Redesigning a minibinder for an LC3A-like protein

The target is a microtubule-associated proteins 1A/1B light chain 3A-like protein from Panonychus citri, and the sequence shown may be one domain of it.

Target sequence: MDKQNFEFKRNLTFDERQKQSQSMRRLYSDKTPIIIEKYRSEKQLPIIDRNRYLVPQHLPCSKLVEIVRRRLTLHPSYALFLLAGGKSLVSNSKSVGQVAEQFRDPDGFLYIVYASQETFG
Starting binder sequence: QPLPLQYTYSELKKLDKKGILVYPWEPDVDKNGKPVGRITELIQIDKNGKETPKPINYLIYLDEEQLQQ

Structure prediction before any mutation:
Amino acid sequence: MDKQNFEFKRNLTFDERQKQSQSMRRLYSDKTPIIIEKYRSEKQLPIIDRNRYLVPQHLPCSKLVEIVRRRLTLHPSYALFLLAGGKSLVSNSKSVGQVAEQFRDPDGFLYIVYASQETFG
Amino acid sequence: QPLPLQYTYSELKKLDKKGILVYPWEPDVDKNGKPVGRITELIQIDKNGKETPKPINYLIYLDEEQLQQ
Repeated sequence: MDKQNFEFKRNLTFDERQKQSQSMRRLYSDKTPIIIEKYRSEKQLPIIDRNRYLVPQHLPCSKLVEIVRRRLTLHPSYALFLLAGGKSLVSNSKSVGQVAEQFRDPDGFLYIVYASQETFG
Repeated sequence: QPLPLQYTYSELKKLDKKGILVYPWEPDVDKNGKPVGRITELIQIDKNGKETPKPINYLIYLDEEQLQQ
């Protein structure tokens, strides 16, 4: 439907991505490898300065939202949503590790998009 | 201030001994041309949720074999 085409997936083969995530998860076992990119239909938000993150498994998703908001230098009045698993909203009650258990890609990375709207129609 | 490039896996683990740091990383290559992740900023989240950015220059390994080289 409205499938995201991550720059990270375009630039690396599945085997390359899987090898990287497996190594990172073994070497940094308390963390989750994450890719964060702008939703393809998003028109109002800038491109984030880093799209590759290694984050503590226990980090609350609400804190991840704050980190992304700060890296985008967003005025507090701007809406920002993070989505995993296509249209799923990353909940403020879950940790990054819990989201990864549910939505981790077969290559081992957790893919997240950011947008100014919760859904795009 | 100069950023050391030669910081190793063990040095990063010491810095992040409680496993609380967020690593925004970008692609780079090591001295042998192998892919690594470069971290130029650590994001520390304290008990109050405050971020403490520190300019650094660490490499994260994207391949366990890099520890053997």

Every structure and every verdict on binding below was computed, not measured in an experiment.

The first step combined two replacements, D16→Y in the binder's helix 1 and L21→M in its strand 1. Together they were predicted to be harmless, with affinity about unchanged, and the starting design stayed the current lead. D16 had formed a salt bridge with target K31 while sitting near the like charge of D30; Y16 had no lasting contact with the target. At position 21 the backbone hydrogen bond to K31 was no longer seen, and M21 made only slight contact with K31, L54 and P56. Elsewhere, Y9 gained a hydrogen bond to D30 and I60 packed against L54, which may have offset the losses.

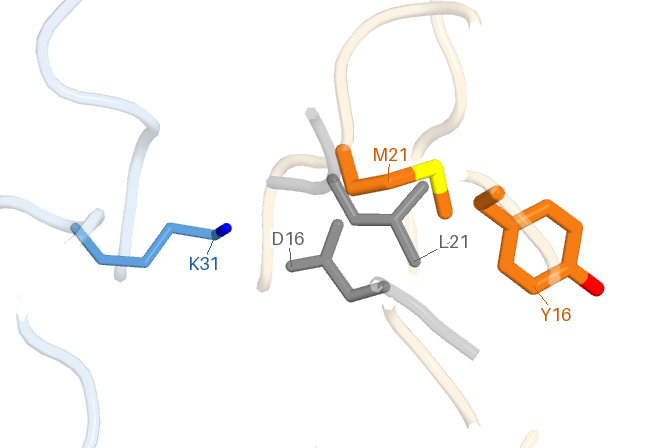
The replacements L21→M and D16→Y, with the old side chains in gray, the new ones in orange and target residue K31 in blue. Dashes in these pictures mark polar contacts in a single prediction; the discussion ignores those that don't recur across predictions.

The second step brought in P24→I, in strand 1, and G37→L, in strand 2. The pair was predicted to bind far better, and it became the current lead. P24 had packed against target R50, Y53 and R71; I24 kept R50 and Y53 but not R71. G37 had no steady partner, whereas L37 lay against Q20 and M24. Nearby, W25 also gained contact with F8 and Q20. A plausible reason is that leucine supplied a nonpolar side chain beside M24 where glycine had none. Because the two replacements came together, their shares of the gain cannot be separated.

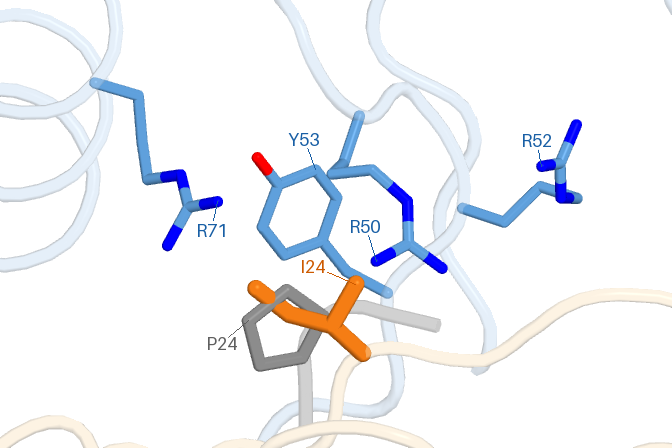
The replacement P24→I, with target residues R50, R52, Y53 and R71.

Next, L37→R and E41→W were made together, both in strand 2. Predicted affinity decreased greatly, so the current lead was kept. R37 still packed against Q20 and M24, as L37 had. E41 had formed a salt bridge with target R71, while W41 only grazed R50 and R71. Losing a negative charge that faced an arginine probably hurt, though the arginine at position 37 may share the blame.

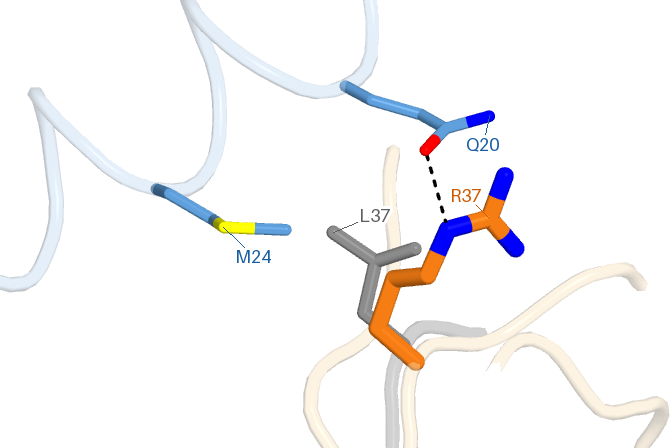
The replacement L37→R, with target residues Q20 and M24.

The following step paired L12→W in helix 1 with V22→I in strand 1. The result was predicted to bind worse, and the lead did not change. W12 packed against Y28, which L12 had only brushed. I22 lay against I67, where V22 had lain against V55. Meanwhile Y9, itself unchanged, lost its packing on L27 and Y28 and its side chain's hydrogen bond to the backbone of L27. The bulkier W12 may have displaced Y9 from this patch, but the step does not isolate it.

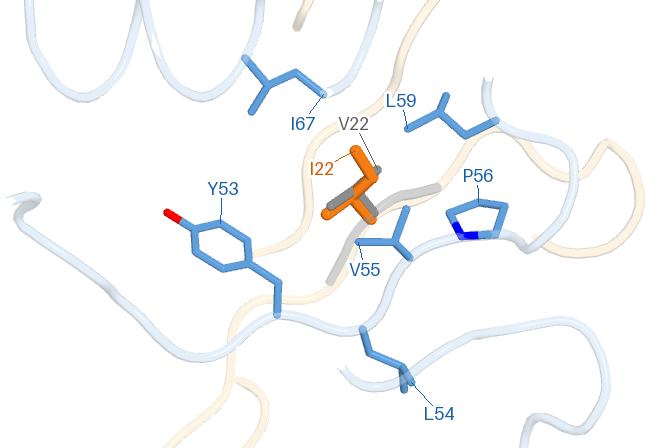
The replacement V22→I, with target residues Y53, L54, V55, P56, L59 and I67.

V22→F was then tried with E26→D, both in strand 1. This pair was predicted to be very harmful and was not carried forward. On paper the contacts grew: F22 packed against Y53, V55, P56, L59, L64 and I67, where V22 had met only V55, and D26 formed salt bridges with R50 and R52, where E26 had reached R50 alone. The one unfavorable sign was D16 coming close to D30, a like charge. The contacts do not explain so large a drop.

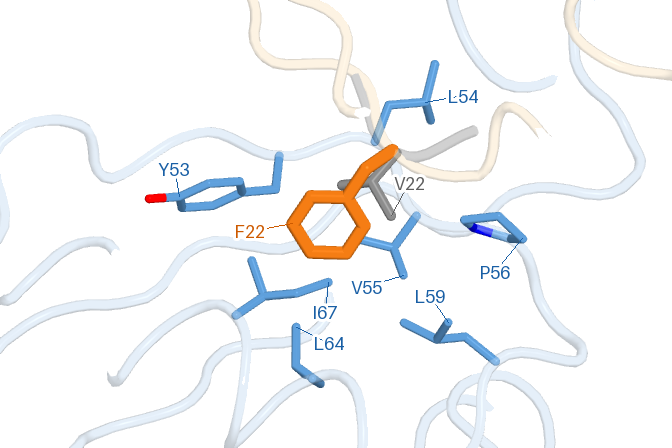
The replacement V22→F, with target residues Y53, L54, V55, P56, L59, L64 and I67.

In the next step, L37→K in strand 2 accompanied Y61→W in strand 4. Predicted affinity decreased, and the current lead stood. K37 kept its packing on M24 but lost Q20. Y61 had made only light contact with S23, and W61 had no lasting contact at all. W25 also lost its packing on Q20 and its side chain's hydrogen bond to the backbone of Y53, and T40 lost a hydrogen bond to R50. A charged lysine is probably a poorer neighbor for nonpolar M24 than leucine, although the tryptophan was changed at the same time.

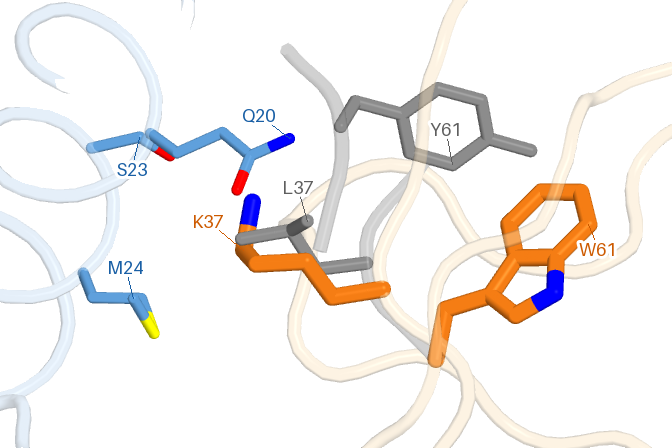
The replacements L37→K and Y61→W, with target residues Q20, S23 and M24.

D16→I, in helix 1, and I20→Q, in strand 1, came together next. They were predicted to bind far worse, and neither was kept. I16 had no steady partner in place of the salt bridge D16 had made with K31. I20 had packed against P56, H58 and L59; Q20 of the binder only skimmed P56 and L59. Y9 and K13 both lost their packing on Y28, and I45 lost K63. Putting a polar side chain on a largely nonpolar patch is a likely cause, but the lost salt bridge may also have counted.

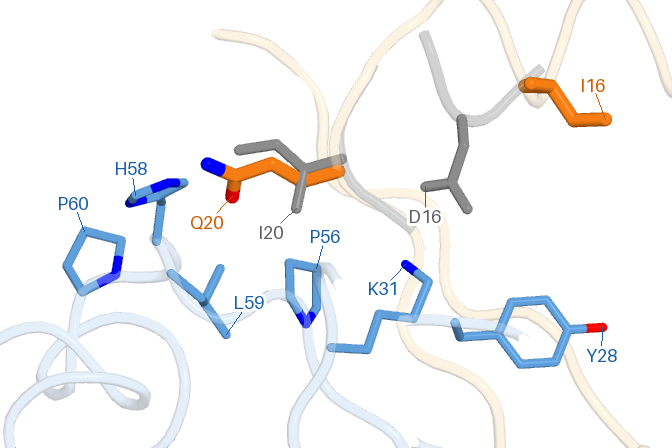
The replacements I20→Q and D16→I, with target residues Y28, K31, P56, H58, L59 and P60.

The next step joined K13→R, in helix 1, to E51→K, in strand 3. The change was predicted to be harmless, leaving affinity about level, and the lead was retained. R13 still packed against Y28 and added a salt bridge with D30, though it also sat near the like charge of K31. E51 had bridged K63 and R70 while lying close to E66. K51 reversed this, forming a salt bridge with E66 and sitting near K63. The target offers both charges here, which may be why either sign was tolerated.

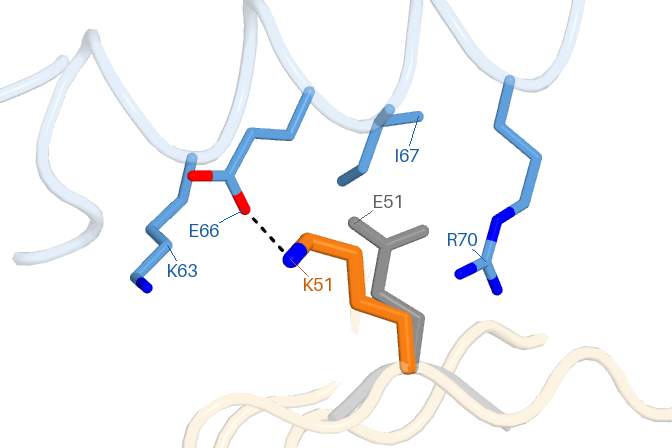
The replacement E51→K, with target residues K63, E66, I67 and R70.

Y9→M in helix 1 and I45→Y in strand 2 followed. The pair was predicted to bind worse, so the lead was unchanged. Y9 had packed against L27 and Y28, and its side chain had hydrogen-bonded to the backbone of L27; M9 kept only the packing on L27. Y45 moved from K63 to I67, and the backbone hydrogen bond from G49 to K63 disappeared. Methionine's side chain cannot replace the hydroxyl of tyrosine, which may account for part of the drop.

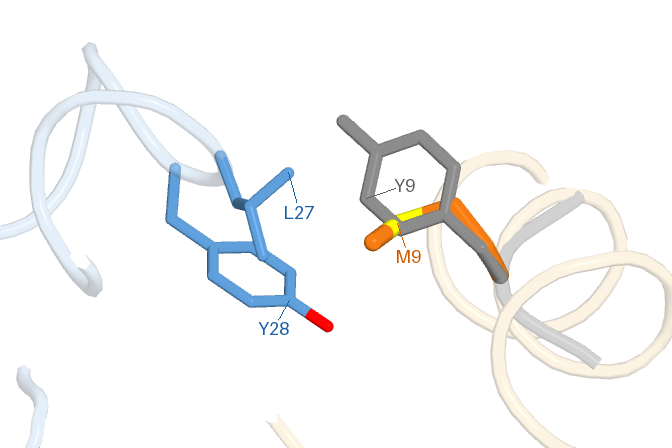
The replacement Y9→M, with target residues L27 and Y28.

Y58→F, in strand 4, was tested alone. It was predicted to be helpful, and the design carrying F58 became the current lead. The direct change was small: Y58 had lightly touched Y28, and F58 lightly touched L27 and Y28. I60, in the same strand, now packed against M24. Dropping a hydroxyl beside nonpolar L27 may have helped. Since nothing else was altered, the gain belongs to this replacement.

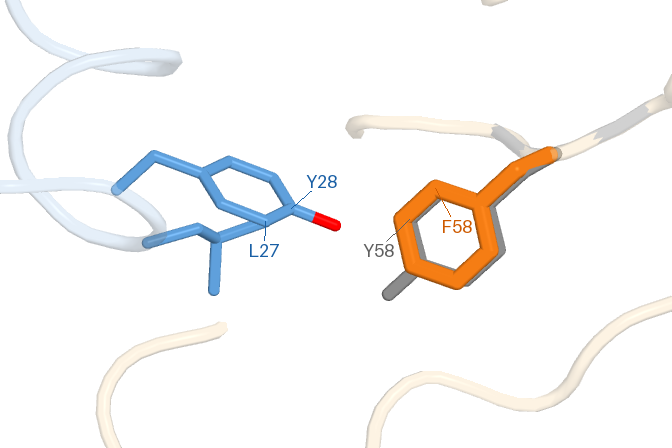
The replacement Y58→F, with target residues L27 and Y28.

I24→P, which restored the original proline in strand 1, was combined with E26→D in the same strand. The design was predicted to bind far worse and was dropped. P24 packed against R50 and Y53 just as I24 had. D26 formed salt bridges with R50 and R52, where E26 had only lightly met R52, and I60 lost its packing on M24. The listed contacts at the two changed positions give no clear reason for the fall.

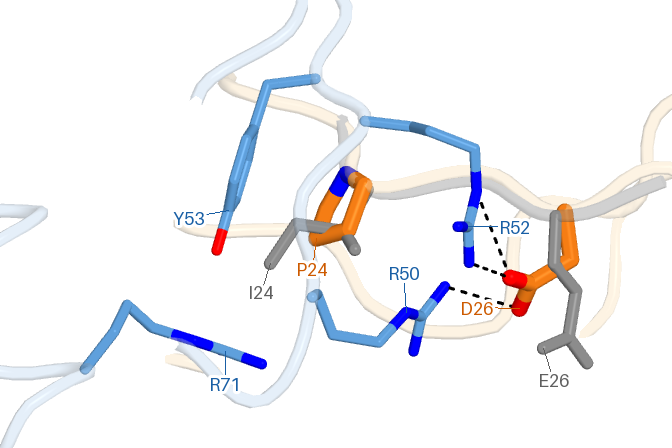
The replacements I24→P and E26→D, with target residues R50, R52, Y53 and R71.

Another step in strand 1 made Y23→F and E26→M. Predicted affinity held about steady, and the lead remained in place. F23 kept all that Y23 had: packing on Y28, K31 and L54, and the backbone pairing with L54. M26 met R52 as lightly as E26 had. The aromatic ring, rather than the hydroxyl, seems to be what matters at position 23.

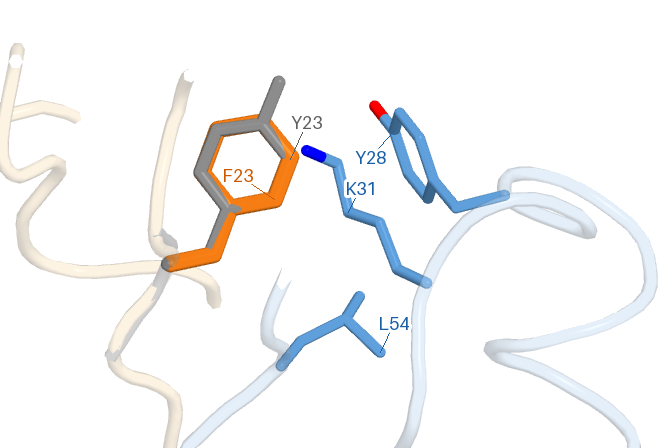
The replacement Y23→F, with target residues Y28, K31 and L54.

V22→I returned in the next step, this time with E41→D in strand 2. The combination was predicted to be harmless, and the current lead was not replaced. I22 packed against L59 and I67 instead of V55. D41 formed a salt bridge with R50 where E41 had bridged R71. Either acid could pair with a nearby arginine, which probably explains the tolerance at position 41.

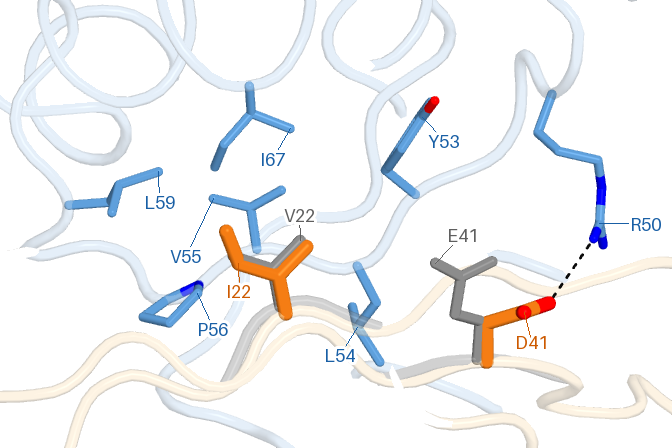
The replacements V22→I and E41→D, with target residues R50, Y53, L54, V55, P56, L59 and I67.

E51→D, in strand 3, was then made alongside F58→Y, which reversed the earlier change in strand 4. The pair was predicted to bind worse and was set aside. D51 kept its salt bridge with R70 but lost the one E51 had made with K63. Y58 again touched only Y28, and I60 lost M24. The return of Y58 could be enough to explain the drop, since that tyrosine had already been predicted worse than phenylalanine, so the effect of D51 stays open.

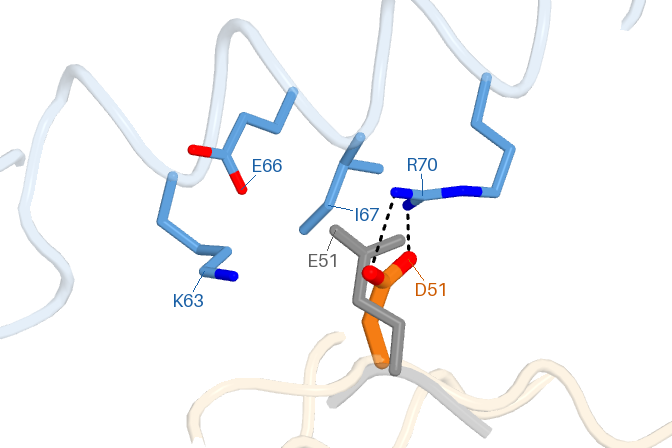
The replacement E51→D, with target residues K63, E66, I67 and R70.

Y9→K, in helix 1, and W25→F, in strand 1, were paired next. Predicted affinity decreased, and the lead was kept. K9 had no lasting contact, so the packing on L27 and Y28 and the hydrogen bond to the backbone of L27 were gone. F25 still packed against M24, R52, Y53 and F109, but lost F8, Q20 and the side chain's hydrogen bond to the backbone of Y53. Phenylalanine is smaller than tryptophan and lacks its polar NH, a likely cost, but the loss at position 9 cannot be separated from it.

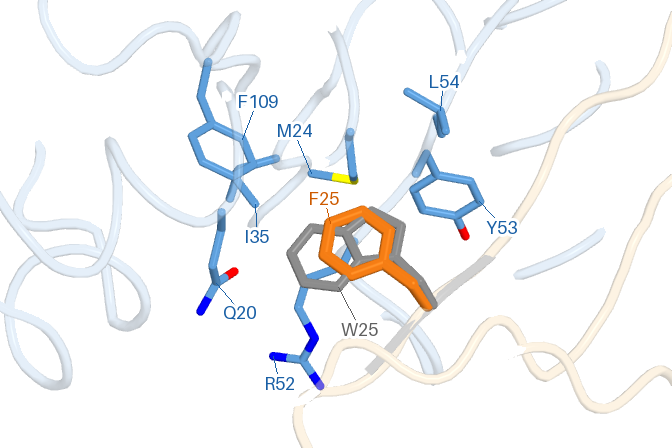
The replacement W25→F, with target residues Q20, M24, I35, R52, Y53, L54 and F109.

The last step changed E64→K, in the loop near the end of the chain. Alone, it was predicted to be harmless, with no real change in affinity, and the lead stayed as it was. E64 and K64 both made only slight contact with R26. With so little contact, the sign of the charge probably matters little there.

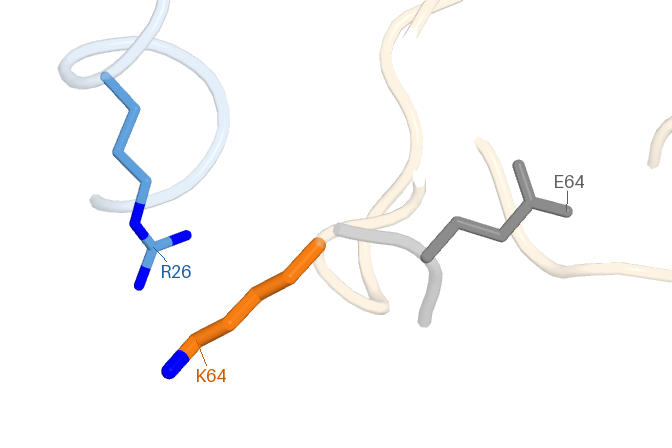
The replacement E64→K, with target residue R26.

The overall best was therefore the starting design with P24→I, G37→L and Y58→F, predicted to bind far better than the start.

Final binder sequence: QPLPLQYTYSELKKLDKKGILVYIWEPDVDKNGKPVLRITELIQIDKNGKETPKPINFLIYLDEEQLQQ

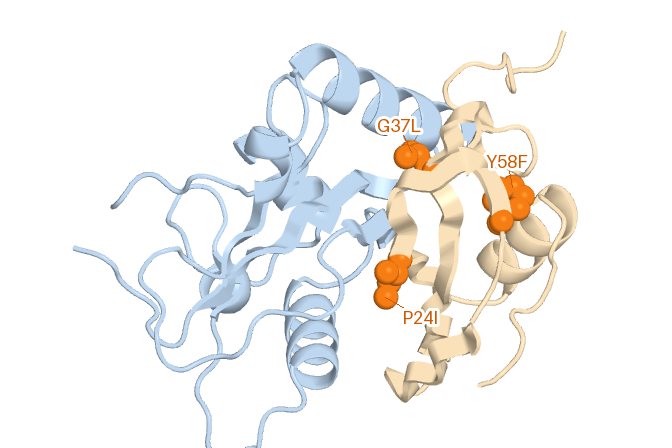
The whole final complex, with the target in pale blue, the binder in pale orange and the side chains that differ from the start as orange spheres.

What the predictions favor is a binder whose strand 1 pairs with the target's strand around R52 to L54 and carries large nonpolar side chains. W25 has the widest contacts, reaching F8, Q20, M24, R52, Y53 and F109, and the pair containing phenylalanine there was predicted worse. Position 23 wants an aromatic ring, with or without its hydroxyl. Position 20 appears to want a nonpolar side chain against P56 and L59. At position 22, valine is safe; isoleucine was harmless in one pair but part of a worse one, and phenylalanine appeared only in a much worse pair.

Around M24, L27 and Y28, the predictions favor leucine at 37, phenylalanine at 58 and tyrosine at 9. Only the phenylalanine was isolated. Arginine and lysine at 37, and methionine and lysine at 9, all belonged to pairs predicted worse. Isoleucine at 24 is favored over proline, again only from paired changes.

The target's K31, K63, R70 and R71 invite acids. At 41, either acid served, while tryptophan came with a large predicted loss. Position 51 tolerated lysine as well as glutamate, because E66 is also near. The salt bridge from D16 to K31 looks less essential, since one pair without it held level. Position 26 accepted methionine, but aspartate was present in two pairs predicted far worse, so it is best avoided until tested alone. More broadly, the advice is to avoid polar or positively charged side chains on the nonpolar patches, and not to count added contacts as proof of better binding.